# A Nanobody Interface with a DUF6894 Domain

A tryptophan, the only one in its chain, sits on a helix of the target, a DUF6894 domain-containing protein from Methylobacteriaceae. Beside it lie nonpolar side chains and, beyond them, an acidic loop. The binder is a 122-residue nanobody. All structures and binding outcomes here are computational estimates, and none has been measured.

Target sequence: MPRYFFDTHDGEFHRDDEGSEQADFEAARKEAMIFLPEVARWEIPKDGDHRSFSVFVRDESGAIVYTGTLTYSGLRLTSAG

Starting nanobody: QVQLVESGGGMVQPGGSLRLSCAASGFTSTLAFMSWVRRAPGKGPEWVSTIMQLRGKTYYADSVKGRFTISRDNAKNTLYLQMNSLKPEDTALYYCARLGVGPDDGDARDYWGQGTQVTVSS

Predicted starting complex, target first:
Amino acid sequence: MPRYFFDTHDGEFHRDDEGSEQADFEAARKEAMIFLPEVARWEIPKDGDHRSFSVFVRDESGAIVYTGTLTYSGLRLTSAG
Amino acid sequence: QVQLVESGGGMVQPGGSLRLSCAASGFTSTLAFMSWVRRAPGKGPEWVSTIMQLRGKTYYADSVKGRFTISRDNAKNTLYLQMNSLKPEDTALYYCARLGVGPDDGDARDYWGQGTQVTVSS
């Protein structure tokens, strides 16, 4: 199975030196697409109103073949009486 | 075919410690979130802890914070749960799991082990 590497950014960059075997590119893309909402679920309630999460999928040649980004922005609205 | 096998359960007195292991086989993903879930007699499943394997970030239920520590060893493809200061309320069948959030396209993404029993009693 081909190996793909999933570099992530959630305020800090993290390089995936291990990689994961995936059946093909579409499987790697789906893993990235599943990861983004899952990390957002766990991290957004923890750290407040402004979070951005990115995944960069690299193949064995080192080329980035897919990227995804999920951004959350919240704003407290004050009521004026 | 992914297989998850828990071990390390047993009987322990209140205040004692146990370390659970979960050996994974088949494929694994560095993006996976791995969890421990427990089921006490007569109760439904209760989430205990989750780890983001890629970055090692950890999450705990309030009932176990400060007492339990989730960790993994990527080289051994093994998930751990260190349980300290055990209470009778921690008595349960403990499962490791990879819980998916994929679509309903006929591909089951949830993987569960058979569980390992933890009994905390005098």

Numbering runs sequentially along each chain. The tryptophan, target W42, meets binder F33, W47, T50 and Y59. Of the binder's three variable loops, CDR1 reaches from that helix to the acidic loop, CDR2 offers positive charges to target D10 and E43, and CDR3 pairs R98 with target E31. Each variant is compared with the reference, the best design so far.

## CDR1 between helix and loop

The first variant carries L31Y. Binder L31 rests against target F6, on a strand, and E31 and F35, on the helix. According to the structural model, L31Y decreases binding, and the starting design remains the reference. The variant cannot be placed reliably, but a large ring with a polar tip may fit this space poorly.

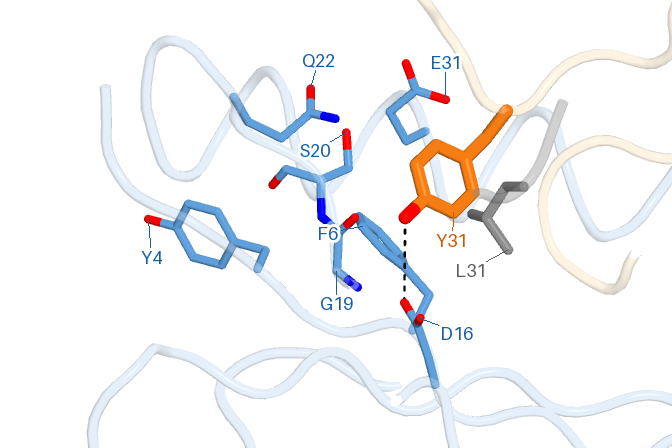
L31Y near target F6 and E31, with the old side chain in gray, the new in orange and target residues in blue. Throughout, dashed lines are the polar contacts of just the one model drawn; only those that persist from model to model count as bonds in the text.

L31I exchanges the same leucine for its isomer. The substitution enhances predicted affinity and enters the reference. I31 still touches target F6, E31 and F35, while binder Y59 gains contact with target K46. Branching nearer the backbone may improve the fit without sacrificing nonpolar character.

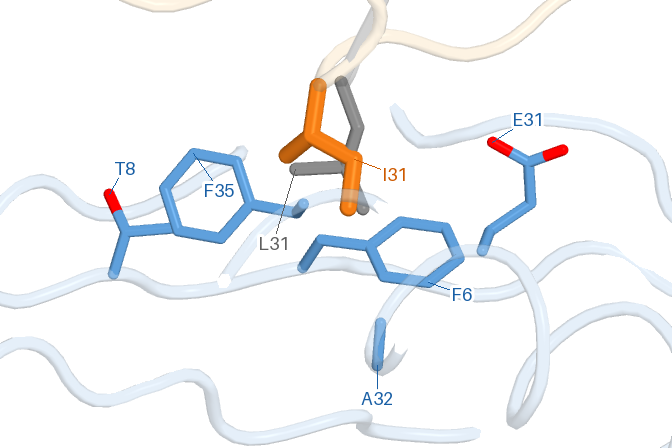
L31I beside target F6, E31 and F35.

S29F replaces a serine that lies against target E31 and hydrogen bonds to it. For this variant, computed affinity falls sharply relative to the reference, so serine stays. No dependable binding arrangement emerges. Phenylalanine lacks the hydroxyl that pairs with a carboxylate, and its bulk probably crowds the site.

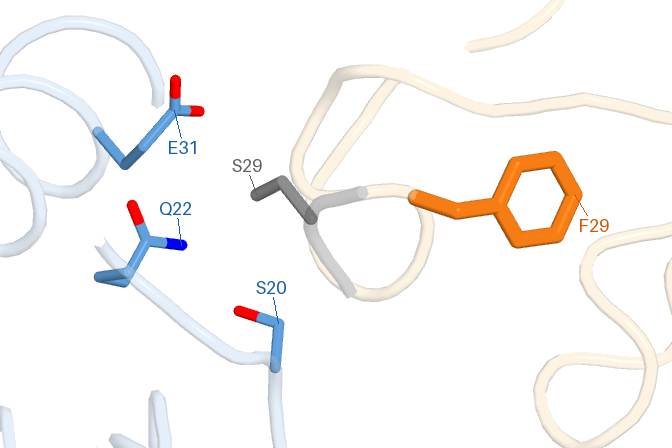
S29F with target S20, Q22 and E31.

T30I alters the next residue, which hydrogen bonds to target D16 and S20 and lies along D16, E18 and G19. According to the model, T30I greatly decreases binding and is set aside. The variant's placement is uncertain. Isoleucine keeps threonine's branching but lacks its hydroxyl, suggesting that this polar loop needs a hydrogen-bonding partner.

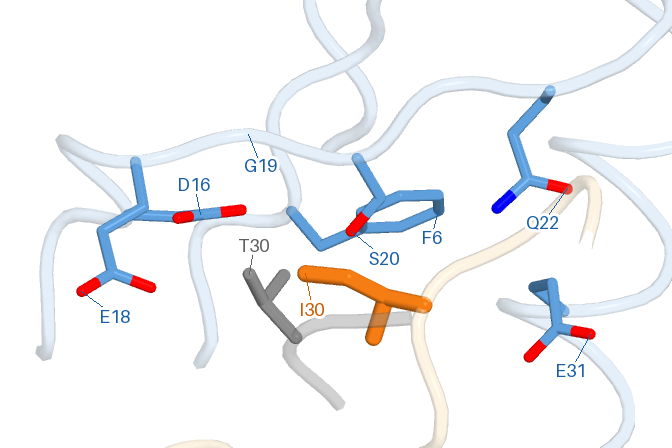
T30I laid onto the earlier design's pose, near target D16, E18, G19 and S20.

## The margins of CDR3 and CDR1

D104E lengthens a CDR3 side chain that forms a salt bridge with target K30. The substitution is essentially neutral for predicted affinity, and the reference stands. E104 keeps the bridge, so either acid apparently reaches the flexible lysine. Elsewhere, binder Y59 settles against target E43, while binder K57 approaches the like charge of target R51.

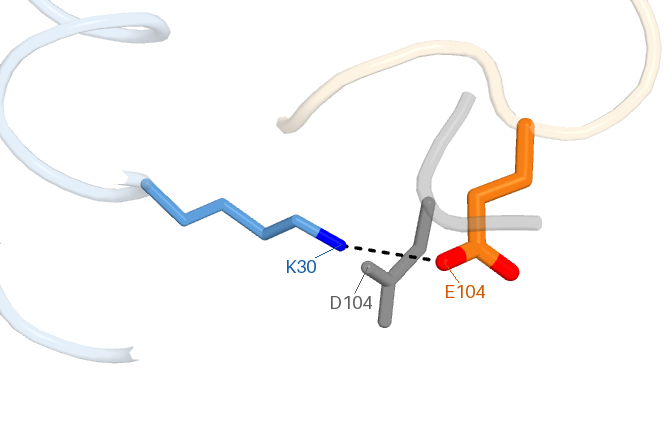
D104E and target K30, with the old binder laid onto the new pose.

F27K replaces a CDR1 ring that only grazes target Q22. Expected affinity stays about level, and F27 is retained. K27 finds no lasting partner, consistent with a peripheral position. Binder R55 gains a hydrogen bond to target T8 and binder R72 a salt bridge to target E18, perhaps offsetting contacts that binder T30 loses with target D16 and G19.

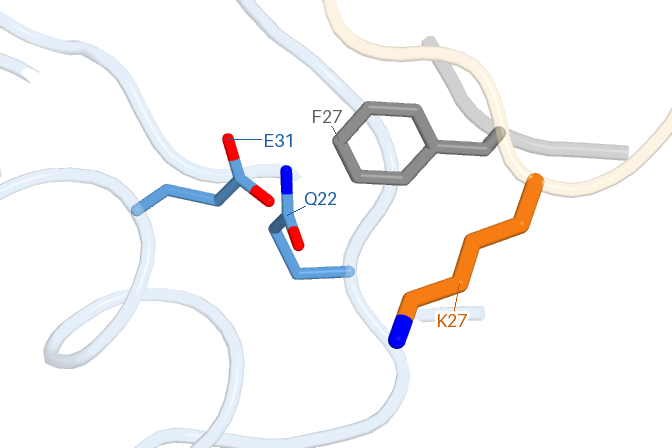
F27K near target Q22 and E31.

## CDR2 and the neighboring CDR1 contacts

L54N changes a CDR2 leucine that rests on target T8, H14 and D16 and makes a backbone hydrogen bond to H14. In the model, L54N increases binding, and it joins L31I in the reference. N54 keeps the backbone bond and adds a hydrogen bond to target T8, while binder R55 gains packing against target E12. An amide probably suits these polar neighbors better than a hydrocarbon does.

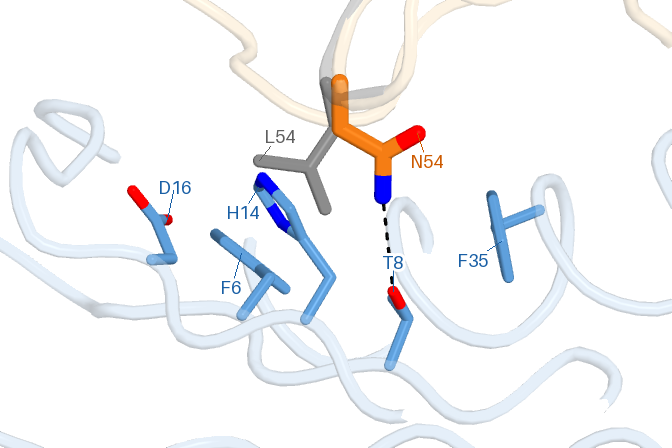
L54N among target T8, H14 and D16.

F33M replaces the CDR1 ring that spans target F35, E38, V39 and W42. The substitution reduces predicted affinity and is not kept. M33 loses target F35 while holding the others, and binder N54 loses its bond to target T8. A flexible chain seems to cover this helical face less well than a flat ring.

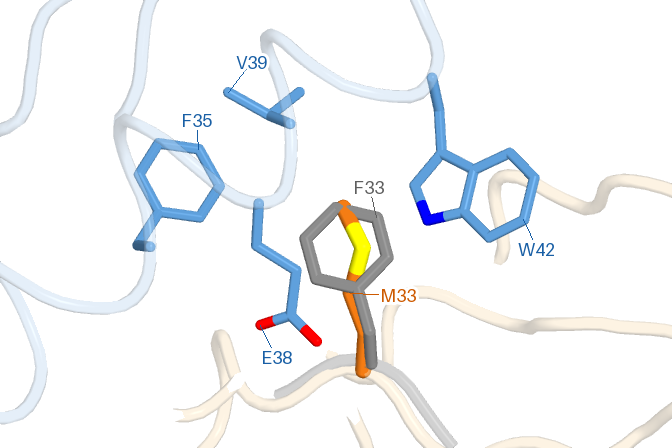
F33M against target F35, E38, V39 and W42.

K57N removes a CDR2 charge that forms a salt bridge with target E43. Computed affinity stays roughly level, so the reference keeps lysine. N57 hydrogen bonds to the same glutamate, suggesting that a neutral polar partner suffices here.

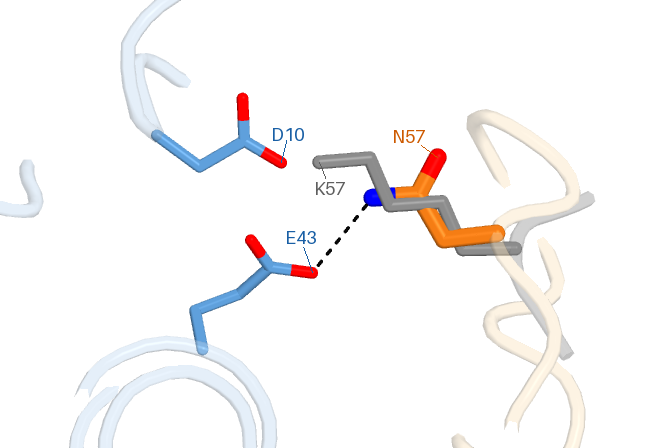
K57N with target D10 and E43.

R55F replaces a CDR2 arginine that lies against target D10, E12 and H14 and forms salt bridges with both acids. According to the model, R55F decreases binding, and arginine stays. F55 touches target T8 and H14, but the bridges vanish, as do the hydrogen bonds of binder N54. Aromatic packing appears to be a poor exchange for charge pairing at this acidic loop.

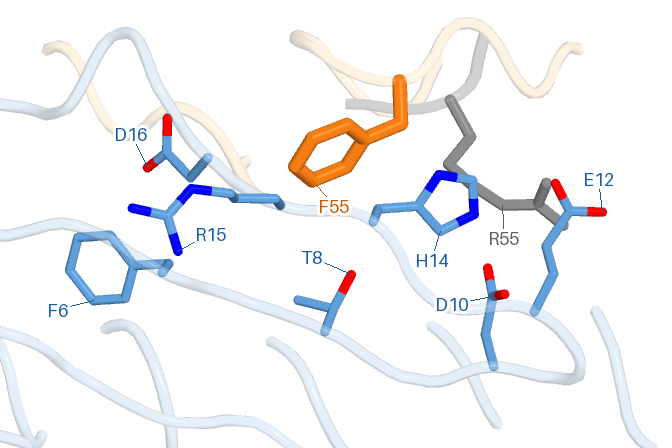
R55F near target T8, D10, E12 and H14.

T30A shortens the CDR1 threonine that hydrogen bonds to target D16 and S20. The substitution reduces expected affinity, leaving the reference unchanged. A30 merely brushes target S20. Since both a larger and a smaller nonpolar residue fare worse, the hydroxyl is probably what matters.

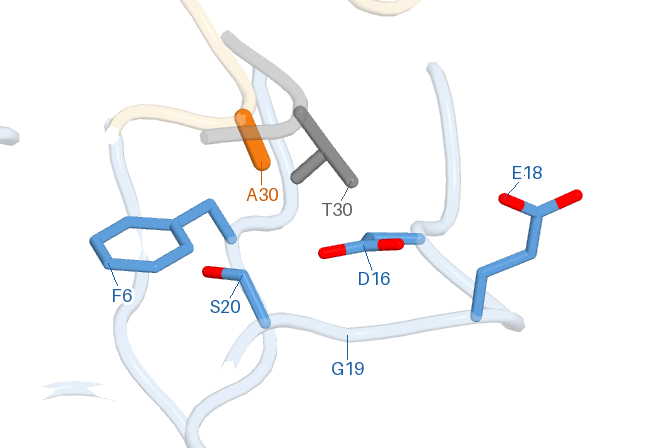
T30A beside target D16, E18, G19 and S20.

## The base of CDR3

R109D reverses the charge of a residue with no persistent target contact. Predicted affinity rises, and R109D is carried forward with L31I + L54N. D109 also lacks a steady partner, so direct contacts do not explain the gain. Elsewhere, binder T28, S29 and V101 gain packing against target S20, E31 and P37, respectively, which may reflect an indirect shift in how the loops sit.

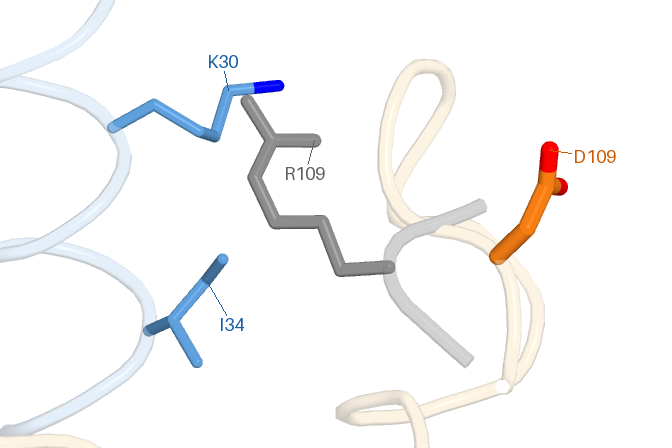
R109D with target K30 and I34.

## CDR1 against the aromatic surface

I31Y replaces the isoleucine that now lies against target F6 and F35. According to the model, I31Y greatly decreases binding and is discarded. The complex has no reliable arrangement. Like L31Y, this result suggests that tyrosine is too bulky or too polar for the position.

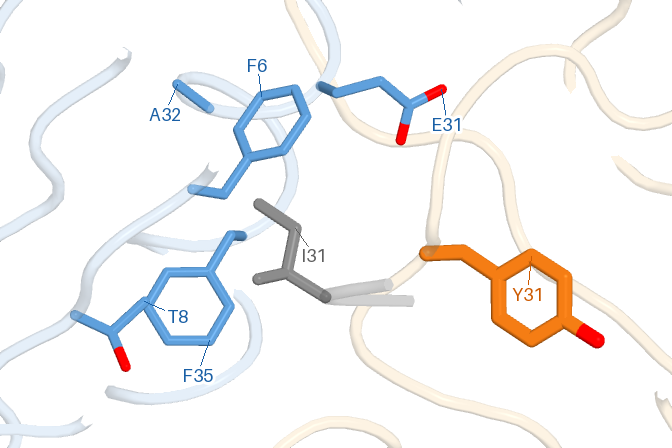
I31Y laid onto the earlier design's pose, near target F6, E31 and F35.

F33W enlarges the ring that contacts target F35, E38, V39 and W42. The substitution strongly reduces modelled affinity, so F33 stays. W33 keeps all those partners, although binder S29 loses its packing against target E31. The contacts hardly explain so large a drop, but the wider ring may strain the fit.

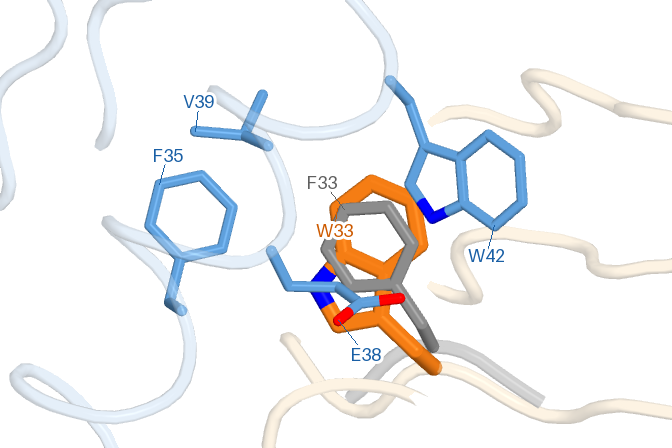
F33W against target F35, E38, V39 and W42.

I31N puts an amide where isoleucine meets target F6 and F35. Computed affinity falls steeply, and the reference holds. The model cannot settle on a placement for this variant. Asparagine would probably give up hydrogen bonds to water without finding replacements among these rings.

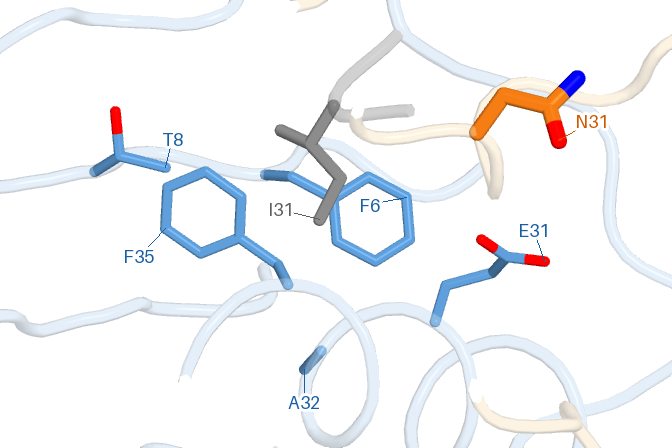
I31N laid onto the earlier design's pose, near target F6, E31 and F35.

F33L trades the ring spanning target F35 to W42 for a smaller, branched side chain. In the model, F33L greatly decreases binding and is not adopted. L33 touches only target E38, and binder T28 loses its contacts with target S20 and E21. Taken with methionine and tryptophan, leucine suggests that this position depends on shape as well as hydrophobicity.

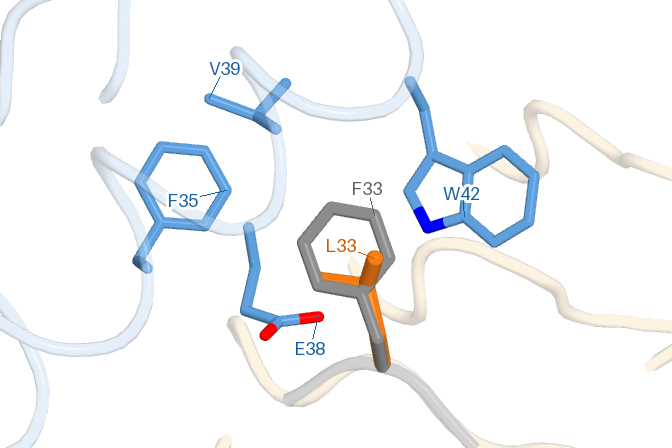
F33L with target F35, E38, V39 and W42.

## The interface as a whole

The best design is L31I + L54N + R109D. Its predicted binding is far better than that of the start, and its interface is modelled with moderate confidence.

Final nanobody: QVQLVESGGGMVQPGGSLRLSCAASGFTSTIAFMSWVRRAPGKGPEWVSTIMQNRGKTYYADSVKGRFTISRDNAKNTLYLQMNSLKPEDTALYYCARLGVGPDDGDADDYWGQGTQVTVSS

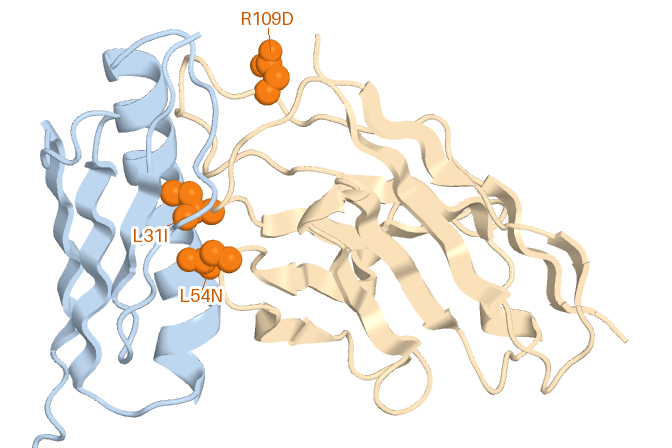
The final complex, with the target pale blue, the binder pale orange and side chains that differ from the start as orange spheres.

Against the target's nonpolar surface, the predictions favor closely fitted side chains: isoleucine at binder position 31 and phenylalanine at 33. They disfavor tyrosine or asparagine at 31, and methionine, leucine or tryptophan at 33. Binder W47, T50 and Y59 also surround target W42, and binder R98 pairs with target E31, though no variant tests these positions.

Along the target's acidic residues, the predictions favor polar partners: small hydroxyl side chains at binder positions 29 and 30, an amide at 54 and arginine at 55. Aspartate is preferred to arginine at 109 for reasons that remain unclear, while 27, 57 and 104 tolerate the substitutions tried. The changes to avoid are those that disturb the nonpolar fit at 31 and 33 or put hydrophobic side chains at 29, 30 and 55.